Designing a minibinder against a Bradyrhizobium DUF3617 protein

A methionine offered its flexible, oily side chain from a strand of the target, a DUF3617 family protein from Bradyrhizobium. The same site included isoleucines, a proline-rich loop and several charged residues. A helical minibinder of 93 residues met this surface mainly through its first two helices.

Target sequence: MWRVAIIFCLSTVGAAADELPRNLLLKCEGKLTIIINPPTVESLTPRNFDTTLSLRDGELTDTGSAFLNTGNCELKNGVVVCSGKAVYASTVDSGSESRVMKSYINRETGEYNFFMETTRYAGRNATGKKSEGMKYMRNGICRSISKPVF

Starting binder: SKVMEKVRKLVKELRKRLRKIVEKYDMKDLDFNAFQDLYYAINNLDDSKLTPKEREEAKKELEKVFEKAIKKAKNKDLKKDLKIVLNYLRRAV

Predicted starting complex, target first:
């Protein structure tokens, strides 16, 4: 852990350093939890995840899983907060699935939390019922990568 | 009804087999969209409001979703495991 010398001039430098990083690579790891909501709530066995995230120009991308990408990133009280919305055109019953996503990365601690909740509108069941979809959650730690591989 | 008891047993077994597959493989090997579509198509069989014709149509749709998942899978063991479940489904009444 780097000790930052307390210099009163840092308040000016700190203001510039409080901006959202434009290009940042993060190595992240922790626990993945998936909860399935039909017709009873069923939690799959938690498992480890390990991934690389790229924060670029206000978008947070997962190098291996584009469906987890979030944008509209901003820095709030030392936390990078990103959001995403997507619609998946399901192959089942010509249904659609909405996806709402949030990403949180604490710059001081490296704490990473990701949440996705899906809601399905089934074509066959379009008569007023929607199925609850899935909750996809990551909880872990990210650290910056000082030298990208490419 | 007795028909719905058979359907619920089938759905329960399909969910069990699918869960074993999901827990056996790394999420990097699983296509998340295919996994969700399989789960939704399985659940469609459990709708007690379906006519026998509609339930047969839902079963055929589930078979197609399995076929797509098998085609997309890159892991040979995953393909084999999915084919076993598809064969079980095709033999079910």
């Amino acid at each position: 852990m780097w000790r930052v010398a307390i210099i009163f001039c840092l308040s000016t430098v700190g203001a510039a350093a409080d901006e959202l990083p434009r290009n940042l690579l993060l190595k992240c790891e922790g626990k993945l939890t998936i909860i399935i909501n039909p017709p009873t709530v069923e939690s799959l066995t938690p498992r480890n995840f390990d991934t690389t995230l790229s924060l670029r120009d206000g978008e947070l991308t997962d190098t291996g899983s584009a469906f987890l990408n979030t944008g509209n990133c901003e820095l709030k009280n030392g936390v990078v907060v990103c959001s995403g919305k997507a619609v998946y055109a399901s192959t089942v019953d010509s249904g659609s699935e909405s996806r709402v996503m949030k990403s949180y990365i604490n710059r001081e601690t490296g704490e990473y939390n990701f949440f996705m909740e899906t809601t399905r509108y089934a074509g066959r069941n379009a008569t007023g019922k929607k199925s609850e979809g899935m909750k996809y959650m990551r909880n872990g730690i990210c650290r910056s990568i000082s030298k990208p591989v490419f | 009804s007795k028909v719905m008891e058979k359907v619920r047993k089938l759905v329960k077994e399909l969910r069990k087999r699918l869960r074993k597959i999901v827990e056996k493989y790394d999420m990097k090997d699983l296509d998340f969209n295919a996994f969700q579509d399989l789960y939704y198509a399985i659940n469609n069989l459990d709708d007690s409001k379906l006519t026998p014709k509609e339930r047969e149509e839902a079963k055929k749709e589930l078979e197609k979703v399995f076929e797509k998942a098998i085609k997309k899978a890159k892991n040979k063991d995953l393909k084999k495991d999915l084919k076993i479940v598809l064969n079980y489904l095709r033999r079910a009444v």

Every structure here was computed rather than measured, as was every gain or loss in binding. In each trial, a script made replacements in the incumbent, the best binder so far, and the variant was compared with it.

Trial 1. Once tryptophan stood in place of Tyr40, in the second helix, the predicted interaction was strengthened. Tyrosine had hydrogen-bonded to the target's Glu97 and rested against Arg120. Tryptophan gave up the bond but kept the packing, and its broader ring probably suited the arginine's long, flat-ended side chain. This variant became the incumbent.

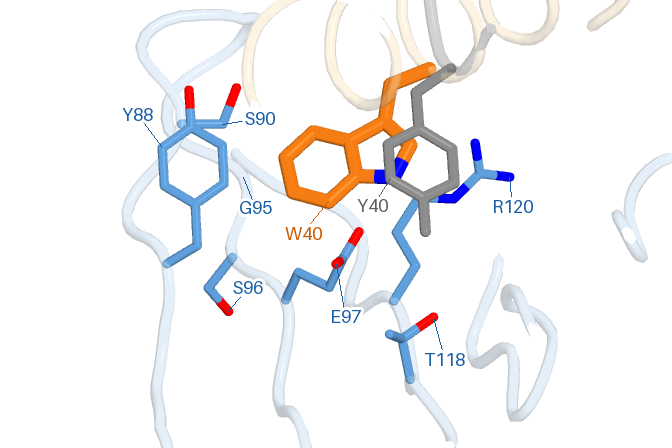
Tryptophan in place of Tyr40 near Glu97 and Arg120, with the old side chain gray, the new one orange and target residues blue. Only one of the repeated predictions is pictured each time, with dashes for its possible hydrogen bonds; the text follows the consensus of the predictions, so the two can differ.

Trial 2. Putting proline in place of Met27 and glutamine in place of Trp40 hurt predicted binding badly. Met27, in the loop after the first helix, had touched the target's Ile34 and Arg47, while Trp40 had covered Arg120. The variant could not be placed reliably, and either loss of bulk might have been responsible.

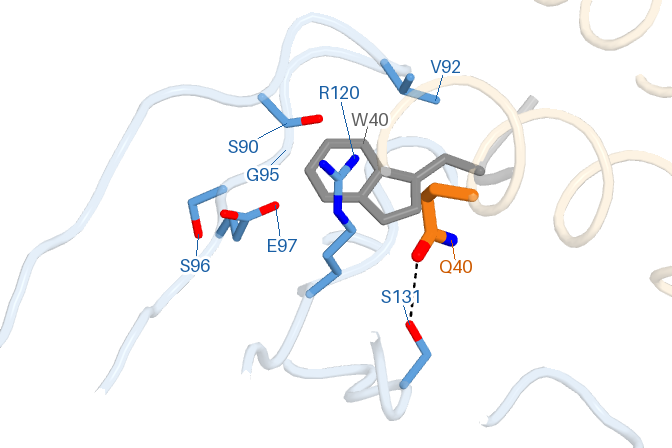
Glutamine in place of Trp40, with the target's Val92, Glu97 and Arg120.

Trial 3. With leucine in place of Arg15 and tyrosine in place of Asn33, predicted affinity fell sharply. The first helix lost its salt bridge from Arg15 to the target's Glu42. On the second helix, Tyr33 kept a hydrogen bond to the target's Arg99 and reached Phe67, but left Tyr88, and the binder shifted. The new contacts evidently did not make up for what was disturbed.

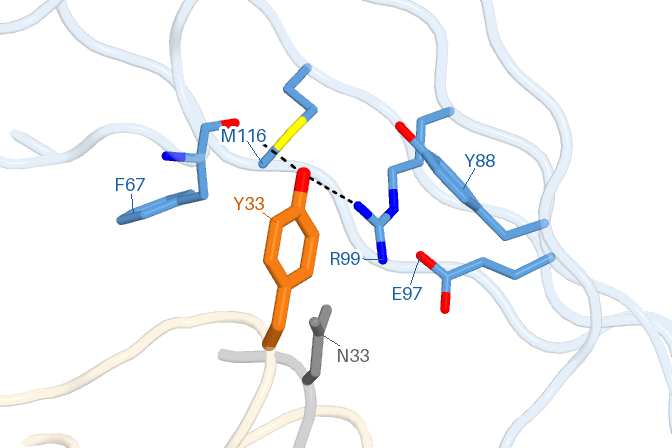
Tyrosine in place of Asn33, with the target's Phe67, Tyr88 and Arg99.

Trial 4. Once phenylalanine stood in place of Glu61, in the third helix, the modelled interaction was severely undermined. The glutamate had only grazed the target's loop from Thr91 to Asp93, yet the variant had no dependable binding arrangement. So faint a contact did not explain the result.

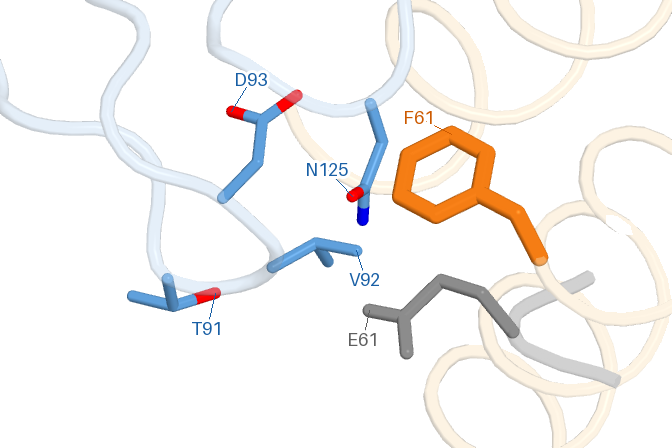
Phenylalanine in place of Glu61, with the target's Thr91, Val92 and Asp93.

Trial 5. Introducing glutamine in place of Asn33 and asparagine in place of Lys68 hurt predicted binding. The longer amide still hydrogen-bonded to the target's Arg99, but both it and the binder's Asp37 lost touch with Tyr88, a possible cause. Position 68 gave up only a glancing contact with the target's Thr91.

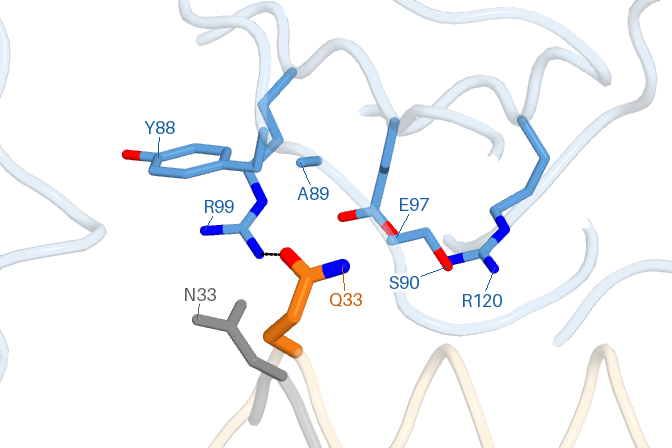
Glutamine in place of Asn33, with the target's Tyr88 and Arg99.

Trial 6. As a result of leucine in place of Arg15 and methionine in place of Glu23, computed affinity dropped steeply. These first-helix residues had supplied the salt bridge to the target's Glu42 and hydrogen bonds to Thr45. Neither hydrophobic side chain could do that polar work, which may be why no credible pose emerged.

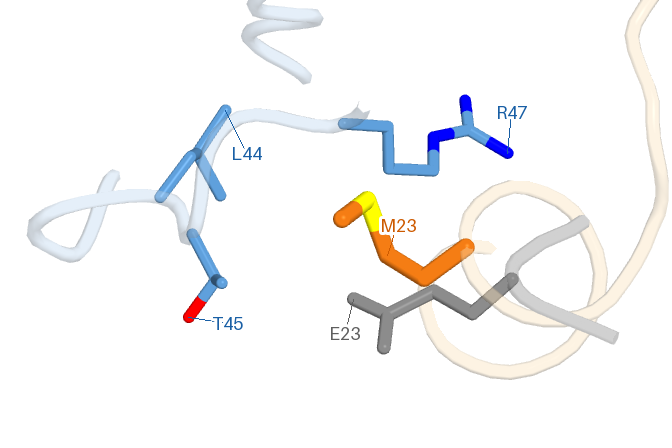
Methionine in place of Glu23, with the target's Leu44, Thr45 and Arg47.

Trial 7. Once serine stood in place of Arg19 and isoleucine in place of Asn33, the predicted interaction was weakened. Arg19, on the first helix, had paired with the target's Glu42, bonded to the Ser43 backbone and leaned on Leu44. The short serine managed only a hydrogen bond to Glu42. Ile33 still met the target's Tyr88 but had no polar group to offer Arg99.

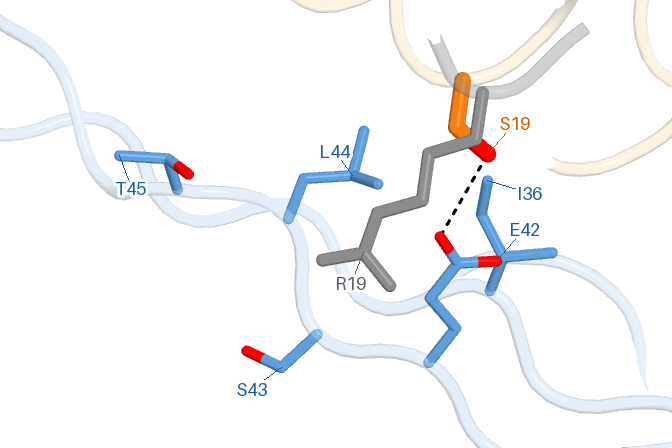
Serine in place of Arg19, with the target's Glu42, Ser43 and Leu44.

Trial 8. Putting leucine in place of both Arg19 and Asn43 helped predicted binding. Leu19 traded the arginine's polar bonds for packing against the target's Ile36 and Leu44. On the second helix, Leu43 settled onto the target's Pro38, which asparagine had hardly reached. Both put hydrocarbon against hydrocarbon, a plausible source of the gain, and the pair passed into the new incumbent.

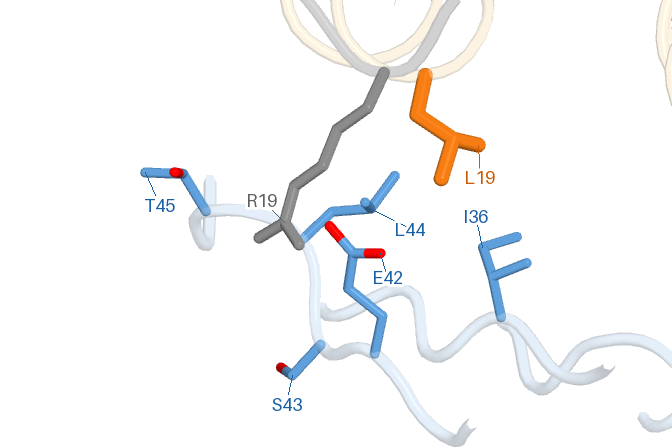
Leucine in place of Arg19, with the target's Ile36, Glu42 and Leu44.

Trial 9. With arginine back in place of Leu19, predicted affinity decreased greatly. The salt bridge to the target's Glu42 returned, but both position 19 and the binder's Phe35 lost contact with Ile36. This lone reversal showed that leucine mattered here, apparently because covering Ile36 was worth more than the charge pair.

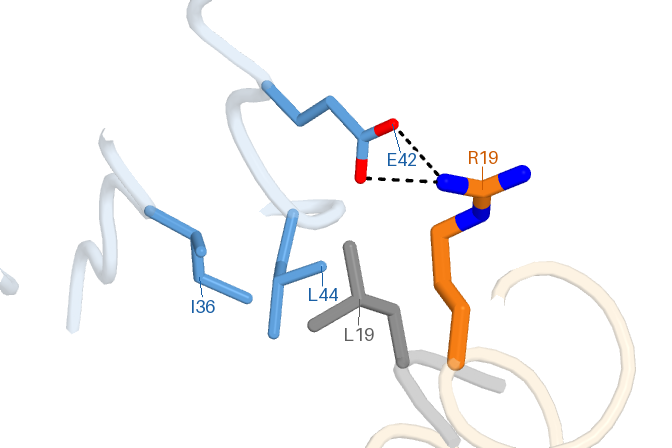
Arginine in place of Leu19, with the target's Ile36, Glu42 and Leu44.

Trial 10. Once glutamate stood in place of Lys28, in the loop between the first two helices, the computed interaction was badly undermined. Both side chains lay against the target's Gly64, though the binder's Glu23 lost a hydrogen bond to Thr45. The contacts explained little, leaving the reversed charge as a suspect.

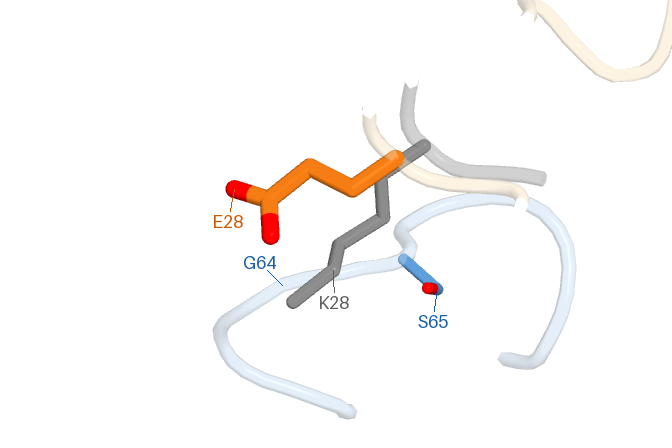
Glutamate in place of Lys28, with the target's Gly64 and Ser65.

Trial 11. Introducing arginine in place of Lys24 and phenylalanine in place of Leu43 hurt predicted binding severely. Position 24 merely brushed the target's Arg47 either way. Phe43 lost leucine's hold on the target's Pro38, and the binder's Phe35 came off Ile36. The rigid ring may have fitted poorly, although it was not tested alone.

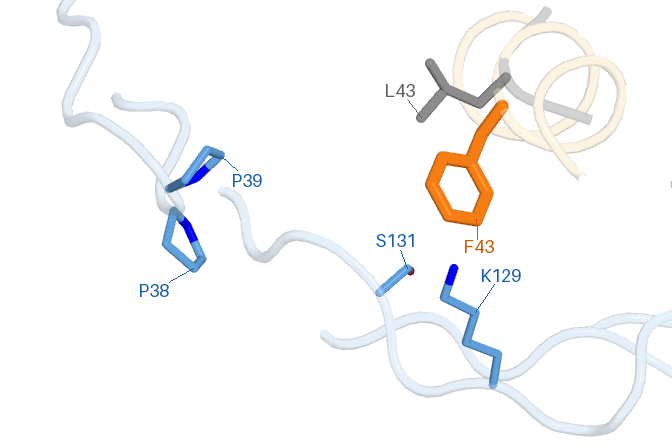
Phenylalanine in place of Leu43, with the target's Pro38 and Pro39.

Trial 12. As a result of lysine in place of Leu19 and serine in place of Asp47, modelled affinity fell a long way. The binder found no convincing position. Asp47, in a loop, had scarcely met the target's Asn125, so the likelier cause was again a charge where leucine had covered Ile36 and Leu44.

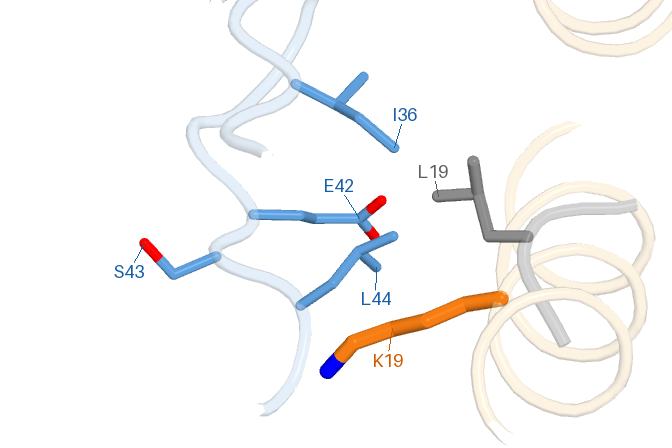
Lysine in place of Leu19, with the target's Ile36, Glu42 and Leu44.

Trial 13. Once glutamine stood in place of Met27, the predicted interaction was greatly weakened. In the incumbent, methionine had rested on the target's Phe67. Glutamine made no lasting contact, and the binder adopted another pose. As the two side chains are similar in length, methionine's hydrophobic character was probably what counted.

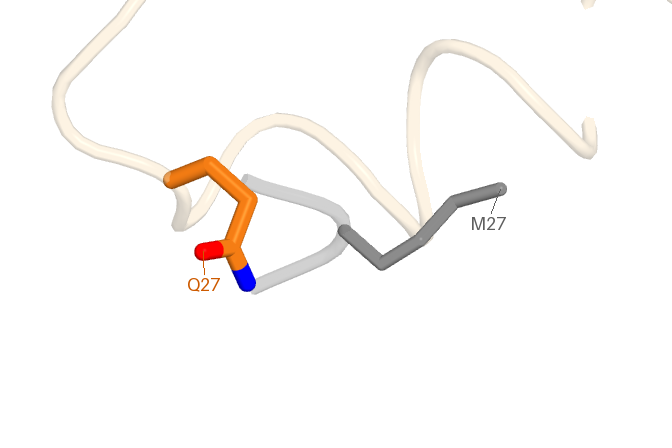
Glutamine in place of Met27, with the old binder laid onto the new pose and no target residue near enough to draw.

Trial 14. Putting glutamine in place of Arg8 and glutamate in place of Trp40 hurt predicted binding badly. Arg8, on the first helix, had no regular partner, whereas Trp40 had lain against the target's Pro38 and Arg120. The variant's placement was unreliable. As in trial 2, a smaller polar side chain seemed a poor substitute for the ring.

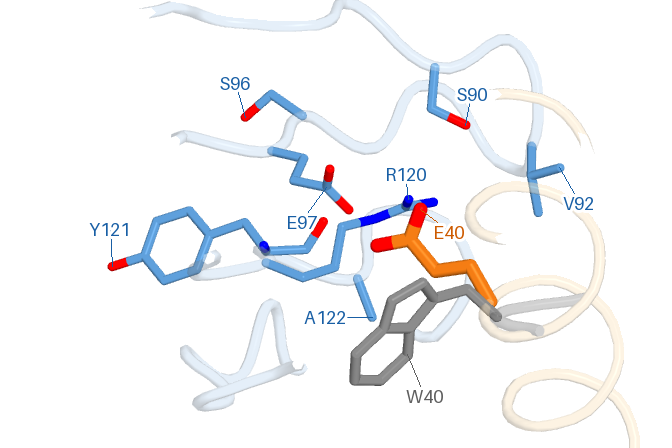
Glutamate in place of Trp40, laid onto the earlier design's pose, with the target's Glu97 and Arg120.

Trial 15. With tyrosine in place of Arg15 and asparagine in place of Lys28, predicted affinity decreased sharply. Tyrosine preserved the packing on the target's Pro39 but lost the Glu42 salt bridge and a hydrogen bond to the Thr40 backbone. Asn28 moved from the target's Gly64 to a hydrogen bond with Ser65. Either lost positive charge could have mattered.

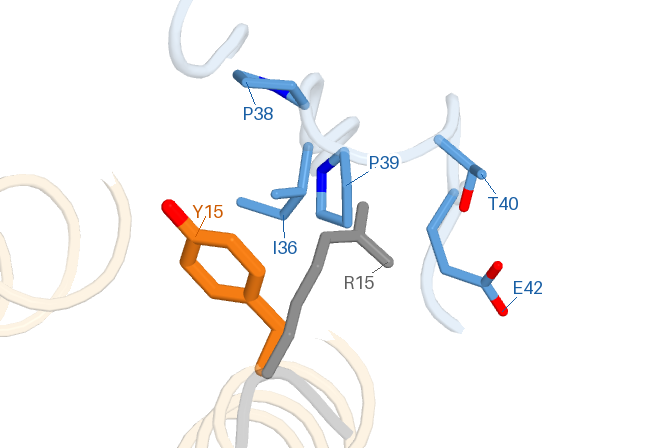
Tyrosine in place of Arg15, with the target's Pro39, Thr40 and Glu42.

Trial 16. Once glutamine stood in place of Arg15 and phenylalanine in place of Tyr25, the modelled interaction was severely undermined. No trustworthy pose remained. Tyr25, in the loop, had bonded to the target's Arg47 through its backbone, which phenylalanine shares. Suspicion therefore fell more on removing Arg15, since neutral glutamine could not form its salt bridge to Glu42.

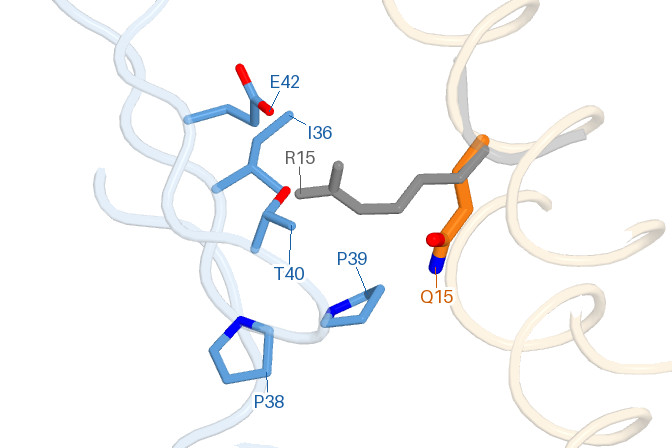
Glutamine in place of Arg15, with the target's Pro39, Thr40 and Glu42.

Trial 17. Introducing lysine in place of both Gln36 and Glu61 helped predicted binding. On the second helix, Lys36 turned a hydrogen bond with the target's Glu97 into a salt bridge and packed against Met134, despite the like charge of Arg99 nearby. Lys61 engaged the loop that glutamate had only grazed, bonding to the target's Thr91 backbone and lying against Val92. The binder's Glu23 and Lys28 also gained salt bridges to Arg47 and Asp50, respectively, while the first helix lost packing on Leu44. The credit could not be divided, and both lysines entered the incumbent.

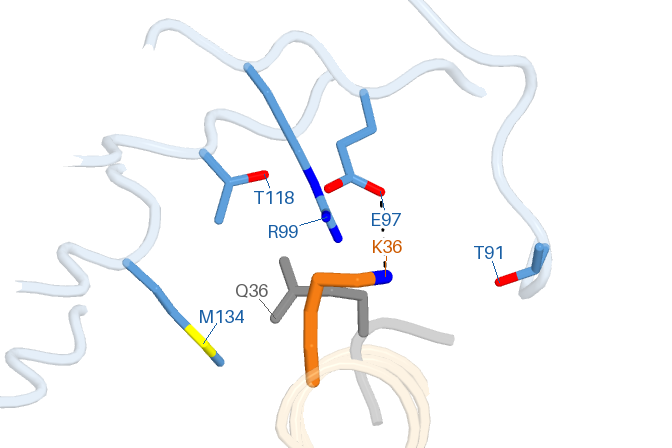
Lysine in place of Gln36, with the target's Glu97, Arg99 and Met134.

Trial 18. As a result of tryptophan in place of Phe35 and glutamate in place of Lys61, computed affinity decreased. Phe35 had nestled among the target's Ile36, Leu44 and Met134, but tryptophan, perhaps too large, made no consistent contact. Glu61 again only skimmed the target's Thr91 and Val92. Either loss could have explained the decline.

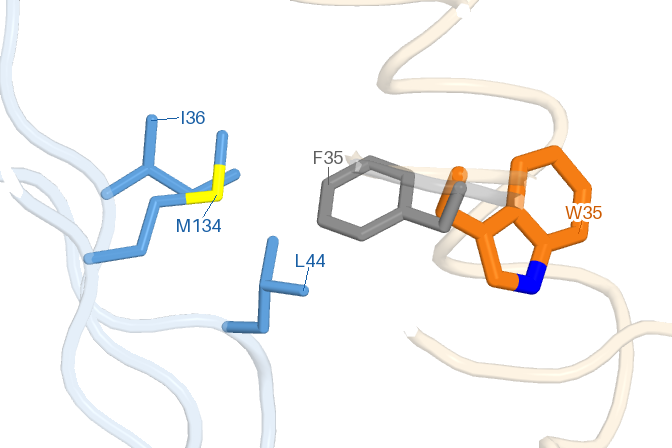
Tryptophan in place of Phe35, with the target's Ile36, Leu44 and Met134.

The best design overall came from trial 17 and carried Leu19, Lys36, Trp40, Leu43 and Lys61. Its predicted binding was far better than that of the starting binder, and its interface was modelled with confidence.

Final binder: SKVMEKVRKLVKELRKRLLKIVEKYDMKDLDFNAFKDLYWAILNLDDSKLTPKEREEAKKKLEKVFEKAIKKAKNKDLKKDLKIVLNYLRRAV

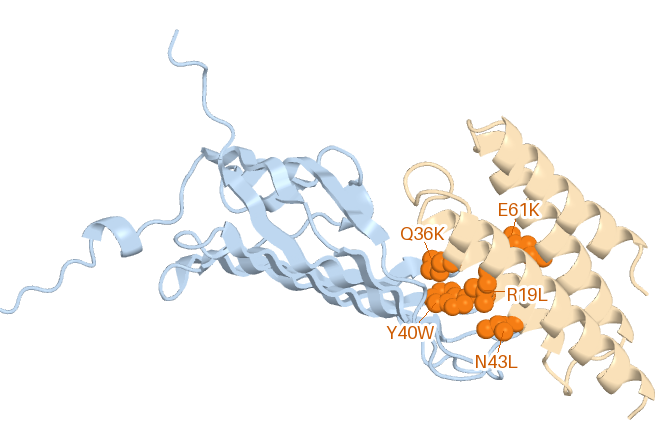
The whole final complex, with the target pale blue, the binder pale orange and side chains that differ from the start as orange spheres.

For this target, the predictions favored a hydrophobic center. The binder's Phe32 and Phe35 covered the surface around the target's Met134, with Leu19 on Ile36, Met27 on Leu32 and Ile34, Leu43 on Pro38, and the broad ring of Trp40 against Arg120. Single replacements gave the clearest support to Leu19, Met27 and Trp40, along with Lys28.

Around that center, they favored matched polar partners: the binder's Arg15 with the target's Glu42, Glu23 with Thr45 and Arg47, Lys28 with Asp50, Asn33 with Arg99, Lys36 with Glu97, and Lys61 with the Thr91 backbone. They argued against a positive charge at binder position 19, glutamine at 27, glutamate at 28 and phenylalanine at 61. On the weaker evidence of paired replacements, they also discouraged removing Arg15 or Asn33, putting smaller polar residues at 40, and enlarging the side chains at 35 and 43.